# Side-chain replacements in a nanobody designed against Enterococcus isochorismatase

The target is isochorismatase from Enterococcus.

Target sequence: MLVIIDMQNQVLDPTSDFYVPGSEELVDRIAQRLAKARENNELVLFTRDIPIEKKGVEEEIPALQLIPKLAPLPNERVIKKYYFTLPPEKLIEPRIVKLS

Starting nanobody, numbered sequentially rather than by an antibody scheme: EVQLVESGGGLVQPGGSLRLSCAASGFTINDRRLAWFRQAPGKEREGVSGIKPKYGITYYADSVKGRFTISSDNAKNTVYLQMNSLRPEDTAVYYCARPDPYAPFNLKEEDYEYWGKGTLVTVSS

Structure prediction before any mutation:
């Protein structure tokens, strides 16, 4: 099973508070791995990390959408995770894709 | 508590220069985005310049490009606006602001959640 974790637009945007340097190259590698998973009928799961204060409006926030290059197919599951807003000083823990 | 305190405003002649400071507390500026806005009498508040200190990313309104420079000093947790070649139409109260973390980085007032009290800049002969 391929799990694509929190690959949302905010990770790729250099102007985002949640930007992860090097994510552009990682997205390309994940896109290749995703294509192979689909060719081999491997199960694919996506997750989205959503702050609880944006619940109900998250689909209107481009930063929180999945990166288009890694968009799920209609038959692929997407799990939303709701969390409280990060503390100001420690927002910086990068949200990096975990492939398991 | 998040606080933004502007300083450096004053009276200056056309063609002159001023440097505004925005001292931040309650967060580390390198971890966030910050912007300057201004409001002239009888006008809507408008975006002037923005910065993401961590990666040195800056934005400018067209009306100030080439004349204003935004910068930061992480050691002082402070953002600056260097204003050169000042014109009478630059007269305004200047505000420092921090956007919602999930908003796009732009100069739209509605995306900003924390504001300073402002500092007055008057450009007149």
């Amino acid at each position: 099973m391929l799990v694509i974790i929190d690959m949302q637009n905010q990770v790729l945007d250099p102007t985002s508070d949640f930007y992860v340097p090097g994510s552009e190259e990682l997205v390309d590698r994940i896109a290749q791995r995703l294509a192979k998973a689909r060719e081999n009928n491997e199960l694919v799961l996506f997750t989205r990390d959503i702050p609880i204060e944006k619940k109900g409006v998250e689909e209107e926030i481009p930063a929180l959408q999945l990166i288009p290059k890694l968009a799920p197919l209609p038959n692929e599951r997407v799990i939303k995770k709701y969390y409280f807003t990060l503390p100001p000083e420690k927002l910086i823990e990068p949200r990096i894709v975990k492939l398991s | 508590e998040v606080q933004l305190v502007e300083s450096g405003g004053g009276l200056v002649q056309p063609g002159g220069s001023l440097r505004l400071s925005c001292a931040a507390s309650g967060f580390t500026i390198n971890d966030r985005r910050l912007a300057w806005f201004r409001q002239a009498p009888g006008k809507e508040r408008e975006g002037v310049s923005g910065i993401k200190p961590k990666y040195g990313i800056t934005y400018y309104a067209d009306s100030v490009k080439g004349r204003f420079t935004i910068s930061s000093d992480n050691a002082k947790n402070t953002v600056y606006l260097q204003m050169n070649s000042l014109r009478p139409e630059d007269t305004a109260v200047y505000y420092c602001a921090r956007p919602d973390p999930y908003a796009p980085f732009n100069l739209k007032e509605e995306d900003y959640e924390y504001w300073g009290k402002g500092t007055l800049v008057t450009v007149s002969s």

All structures and binding outcomes described here are computed predictions, and none comes from an experiment.

## P101G

The first mutant carries P101G in CDR3 and comes out behind the starting design in the prediction. P101 rests against target F18, whereas the glycine mutant cannot be placed on the target with confidence. Glycine removes both a nonpolar ring and a backbone restraint, and either loss could unsettle the loop. The starting design remains the running best.

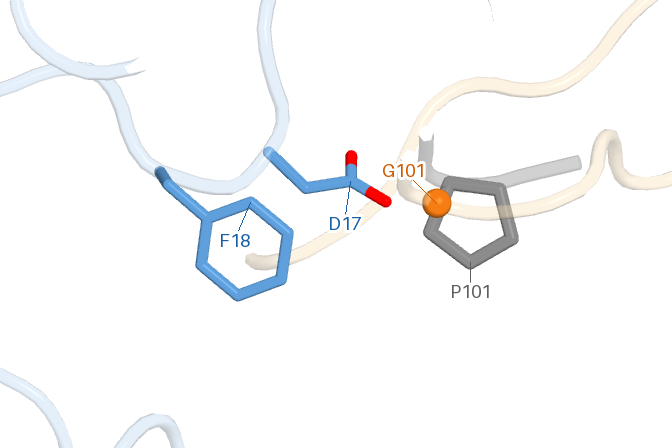
P101G beside target D17 and F18, with the old side chain in gray, the new one in orange and target residues in blue. Dashes in these pictures mark polar contacts in a single prediction; only those that persist from model to model count as bonds in the text.

## D100I

With D100I, also in CDR3, the mutant is far inferior by the score. D100 forms a salt bridge with target K54, and no reliable binding arrangement emerges once isoleucine takes its place. A hydrocarbon side chain cannot pair with the lysine's charge, which probably explains the decline.

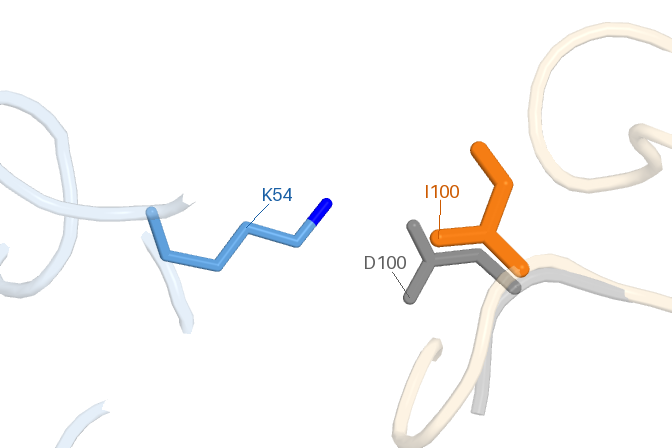
D100I near target K54, with the mutant laid onto the earlier design's pose.

## R33F

The CDR1 replacement R33F comes out behind the running best. R33 makes a hydrogen bond to the backbone of target T15 and a salt bridge with target D17. Phenylalanine has neither a side-chain donor nor a charge, a likely reason why the mutant's position on the target is uncertain.

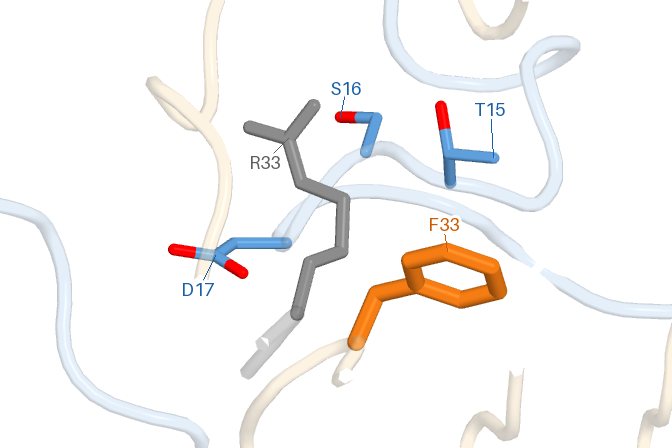
R33F with target T15, S16 and D17.

## Y59V

Y59V, in CDR2, is superior by the score and becomes the running best. Neither tyrosine nor valine keeps a consistent contact with the target here, so the contacts do not explain the gain. An indirect effect of the smaller, beta-branched side chain on the neighbouring loop is possible.

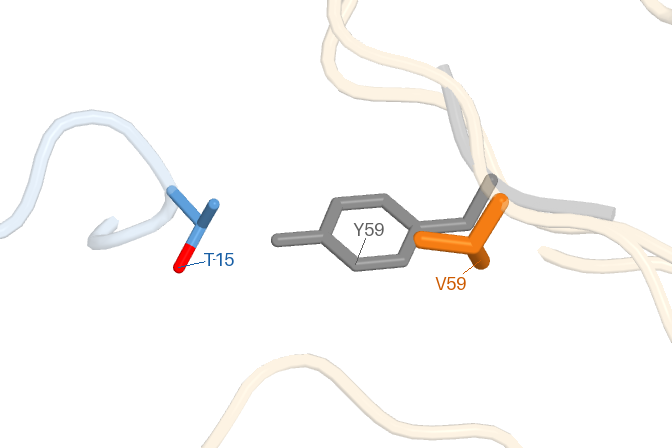
Y59V shown with target T15.

## R32G

Adding R32G in CDR1 leaves the mutant about level with the running best, and the replacement is not kept. R32 pairs with target D17 and lies against target P88, while glycine only grazes D17. Hydrogen bonds also disappear between the backbone of binder R33 and target D17, and between binder K52 and the backbone of target S16. These interactions seem dispensable, perhaps because binder R33 still offers the aspartate a positive partner.

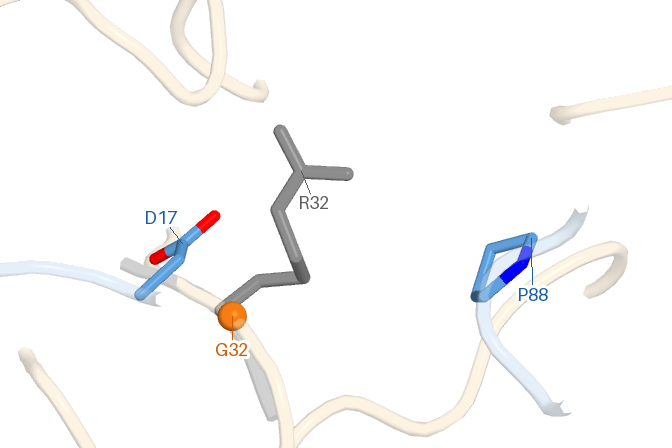
R32G alongside target D17 and P88.

## Y55R

The mutant with Y55R in CDR2 comes out ahead in the prediction. Y55 sits against target Y19 and P21, and arginine retains only the Y19 contact. Its long side chain and flat guanidinium group are well suited to an aromatic neighbour, but no added contact accounts for the improvement. The running best now carries Y59V and Y55R.

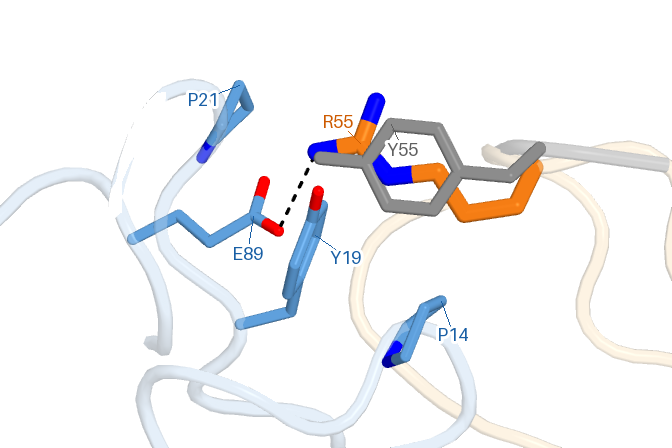
Y55R among target P14, Y19, P21 and E89.

## K52L and P99L

Together, K52L in CDR2 and P99L in CDR3 are superior by the score, and both join the running best. K52 touches target P14 and T15 and donates a hydrogen bond to the backbone of target S16. Leucine keeps just the T15 contact. Binder position 99 has no lasting contact with the target before or after.

Nearby, binder R55 now lies against target P14 and hydrogen-bonds to its backbone, while binder I57 loses its packing against target P14 and T15. The gain may come from this rearrangement or from an effect of L99 on the shape of CDR3, and neither replacement can be credited alone.

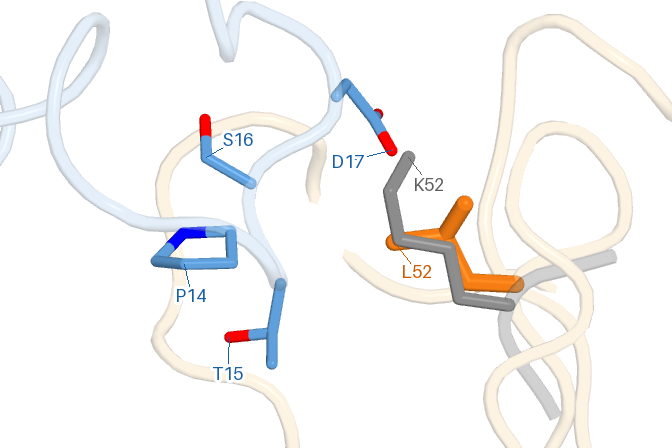
K52L next to target P14, T15, S16 and D17.

## P101H and Y102T

The CDR3 pair P101H and Y102T falls far behind in the prediction. In the running best, Y102 nestles among target F18, P51, K54 and L64 and hydrogen-bonds to target T85. Threonine reaches only K54 and L64 of that group. Histidine keeps the proline's contact with target F18 and adds target P51, and the nanobody shifts on the target. A short polar side chain probably cannot fill the space of the tyrosine ring, although losing the rigid proline may also contribute.

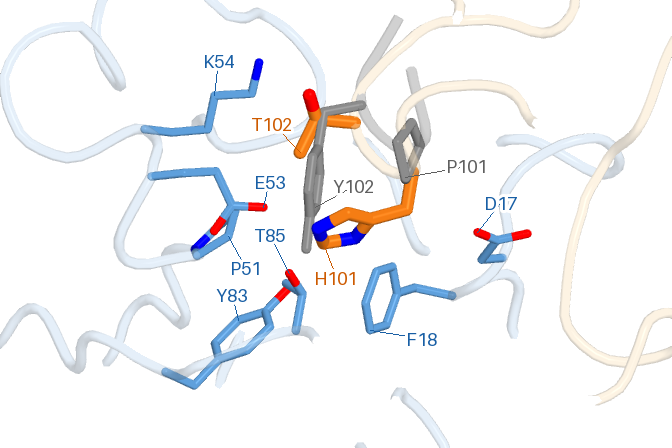
P101H and Y102T with target residues including F18, P51, K54 and T85.

## I57L and D100R

A mutant combining I57L in CDR2 with D100R in CDR3 is far inferior by the score. In the running best, I57 only brushes target P14 and T15, whereas D100 holds the salt bridge with target K54. The mutant yields no dependable model of the complex. Putting a positive charge opposite the lysine is the likelier cause, in keeping with D100I, but the two replacements are not tested separately.

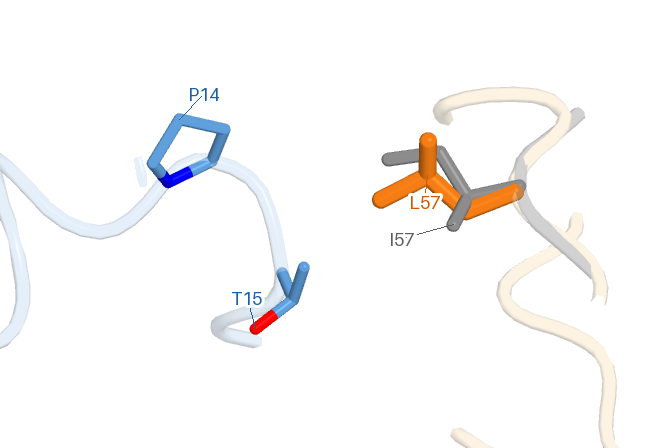
I57L near target P14 and T15, with the mutant superimposed on the earlier design's pose.

## L52V and Y102F

L52V in CDR2 and Y102F in CDR3 together come out behind the running best. Valine still touches target T15, and phenylalanine preserves the ring's contacts with target F18, P51, K54 and L64. Without the hydroxyl, however, the hydrogen bond to target T85 is gone. Binder R55 also loses both its packing and its hydrogen bond at target P14. Either loss could matter, so the cost cannot be assigned to the hydroxyl alone.

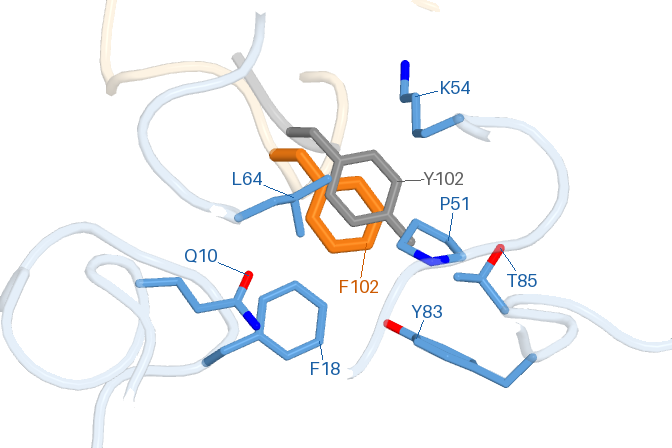
Y102F among target residues including F18, P51, K54, L64 and T85.

## R32K and L52Y

With R32K in CDR1 and L52Y in CDR2, the prediction puts the mutant far behind. By this stage R32 only skims target D17, T85, L86 and L91, and lysine forms a salt bridge with D17. The new tyrosine touches target T15 and S16 and hydrogen-bonds to the S16 backbone, while binder R33 gains packing against target T15.

These gains come with a displaced nanobody. Binder R55 lets go of target P14, and binder Y102 loses its hydrogen bond to target T85. The bulkier tyrosine may force this movement, though its effect is not isolated. New local contacts do not necessarily improve the interface as a whole.

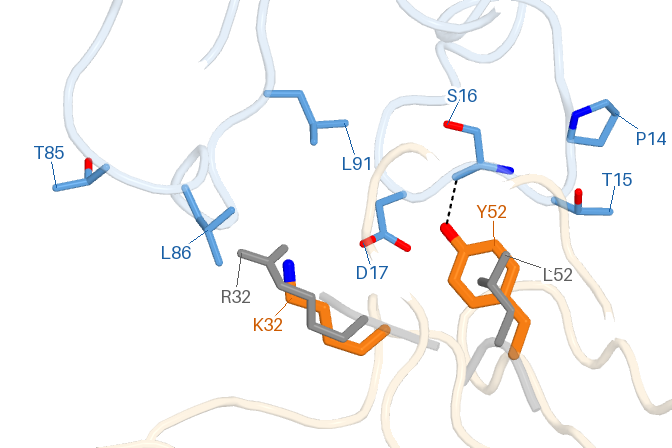
R32K and L52Y with target P14, T15, S16, D17, T85, L86 and L91.

## P101R

P101R in CDR3 is inferior by the score. Arginine maintains the contact with target F18, reaches target D17 and forms a salt bridge there. Binder I57 regains packing against target T15, but binder Y102 no longer hydrogen-bonds to target T85. As with P101G, the result suggests that proline helps shape the loop, perhaps positioning the adjacent tyrosine, and that an extra charge pair does not make up for its removal.

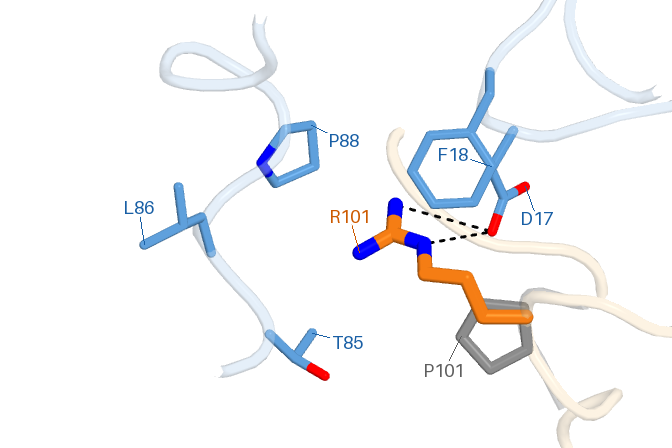
P101R beside target D17, F18, T85, L86 and P88.

## R33F on the updated running best

Applied to the running best that carries K52L, Y55R, Y59V and P99L, R33F comes out far behind in the prediction. Phenylalanine again removes the group that bonds to the backbone of target T15 and pairs with target D17, and again no trustworthy placement results. The improvements elsewhere do not appear to lessen the need for this arginine.

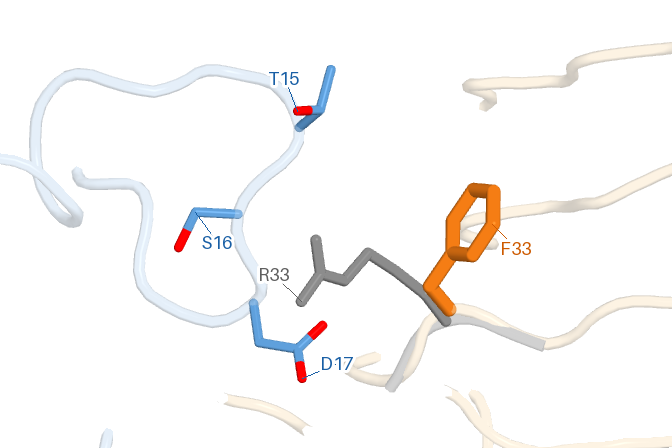
R33F near target T15, S16 and D17, with the mutant overlaid on the earlier design's pose.

## R33W and Y102I

The mutant bearing R33W in CDR1 and Y102I in CDR3 is far inferior by the score. Tryptophan cannot reproduce the arginine's salt bridge with target D17. Isoleucine lacks both the broad ring that meets target F18, P51, K54 and L64 and the hydroxyl that bonds to target T85. The modelled complex is too uncertain to show new contacts, and both replacements plausibly contribute.

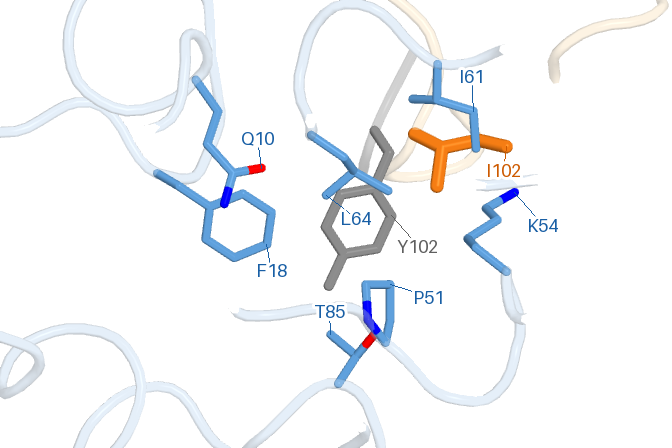
Y102I with target residues including F18, P51, K54, L64 and T85, the mutant laid onto the earlier design's pose.

## D31E and R55G

Pairing D31E in CDR1 with R55G in CDR2 puts the mutant behind the running best. D31 rests on target P88, whereas the longer glutamate brings its negative charge close to target E89. Glycine gives up the arginine's contacts with target P14 and Y19, including the backbone hydrogen bond.

The nanobody moves, its own K54 gains a hydrogen bond to the backbone of target D17, and binder Y102 loses its bond to target T85. Charge repulsion and the missing CDR2 contacts are both reasonable explanations, and this mutant does not distinguish them.

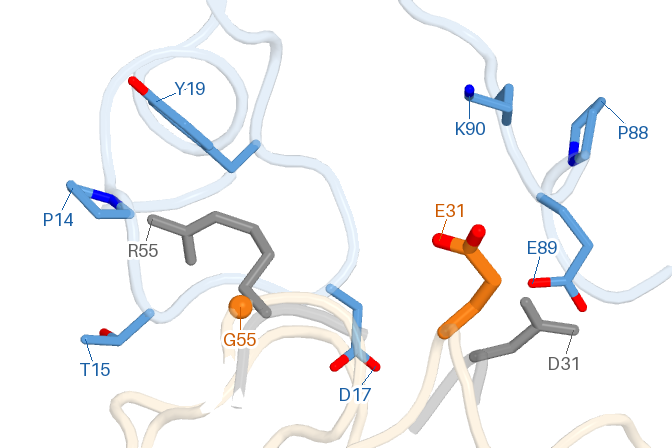
D31E and R55G with target residues including P14, D17, Y19, P88 and E89.

## F105Y

By the score, F105Y in CDR3 is inferior to the running best. Both rings lie against target T15, and the added hydroxyl gains no hydrogen bond to the target. Binder I57 picks up packing against T15, but binder R55 loses its packing against target P14 and binder Y102 its bond to target T85. The extra polar group may therefore disturb the fit elsewhere without offering anything locally.

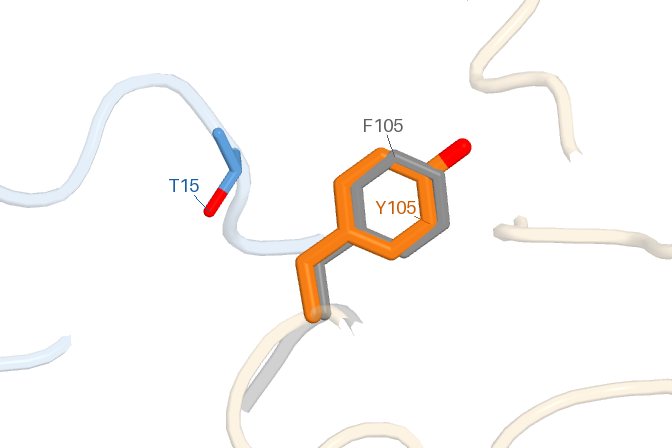
F105Y next to target T15.

## P101W

The CDR3 replacement P101W comes out far behind in the prediction. The compact proline fits against target F18, while the tryptophan mutant has no well-defined position on the target. Glycine, arginine and tryptophan differ widely in size and charge, yet all lose to proline, which points to its backbone restraint as the useful feature. The bulk of the indole may add a further penalty.

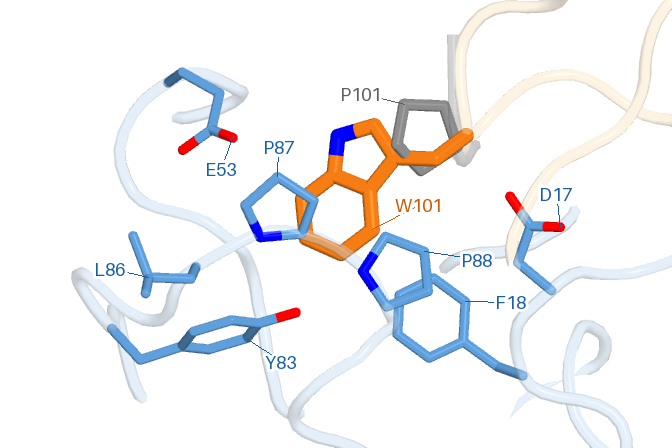
P101W among target residues including D17, F18, Y83 and L86.

## D31I

With D31I in CDR1, the mutant is inferior by the score. Isoleucine touches target P88 just as aspartate does, and binder I57 gains packing against target T15, so the contacts leave the decline unexplained. A short polar side chain may simply suit this loop position better than a branched hydrophobic one.

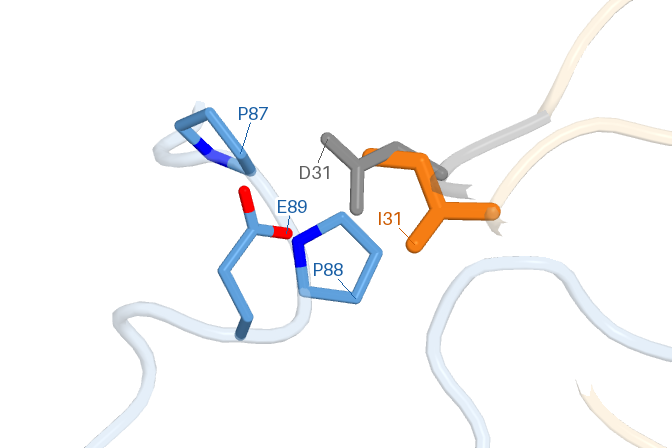
D31I beside target P87, P88 and E89.

## R33K

R33K in CDR1 leaves the mutant far behind in the prediction. Lysine retains both the hydrogen bond to the backbone of target T15 and the salt bridge with target D17, but the nanobody sits differently and binder Y102 loses its bond to target T85. The shorter lysine may satisfy the same partners only by drawing the binder out of position. Taken with R33F, this suggests that arginine's reach and shape matter along with its charge.

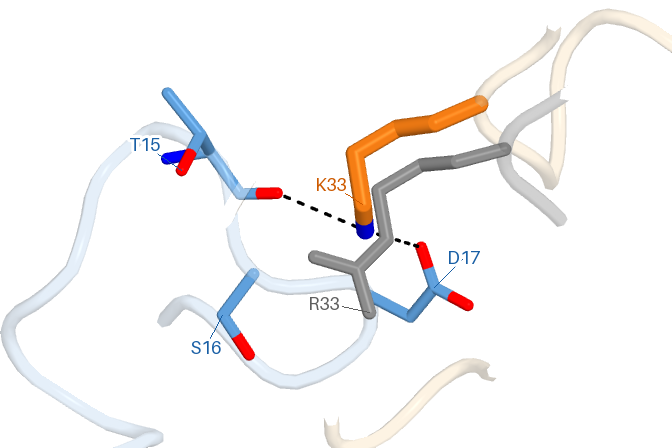
R33K shown with target T15, S16 and D17.

## K52L, Y55R, Y59V and P99L combined

The best design overall carries K52L, Y55R, Y59V and P99L. It comes out far ahead of the starting nanobody, and its interface is predicted with confidence.

Final sequence: EVQLVESGGGLVQPGGSLRLSCAASGFTINDRRLAWFRQAPGKEREGVSGILPKRGITVYADSVKGRFTISSDNAKNTVYLQMNSLRPEDTAVYYCARLDPYAPFNLKEEDYEYWGKGTLVTVSS

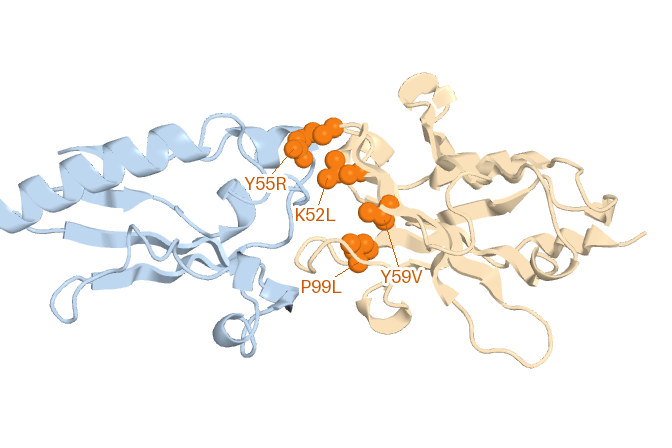
The whole final complex, with the target in pale blue, the binder in pale orange and the side chains that differ from the start as orange spheres.

## What the predictions favor against this target

The predictions favor an interface carried by binder R33 and the CDR3 stretch D100, P101 and Y102. Position 33 prefers arginine, even over lysine, to engage target D17 and the T15 backbone. Position 100 calls for an acidic side chain opposite target K54, and position 101 for proline against target F18. At position 102, tyrosine supplies a ring for target F18, P51, K54 and L64 and a hydroxyl for target T85, although its alternatives appear only in paired replacements.

Around this core, the favored binder residues are aspartate at 31 against target P88, arginine at 55 against target P14 and Y19, and leucine at 52 and phenylalanine at 105 against target T15. Valine at 59 helps without a steady target contact, while the leucines at 52 and 99 are supported only as a pair. Binder position 32 tolerates glycine in the one design where it is tried.

For predicted binding, the main changes to avoid are replacing binder R33 or P101 and removing or reversing the charge of binder D100. Paired replacements also argue, less directly, against shrinking binder Y102, adding bulk at position 52 or extending an acidic side chain toward target E89. The predictions favor preserving the seating of the whole nanobody over gaining a local salt bridge or hydrogen bond at the expense of existing contacts.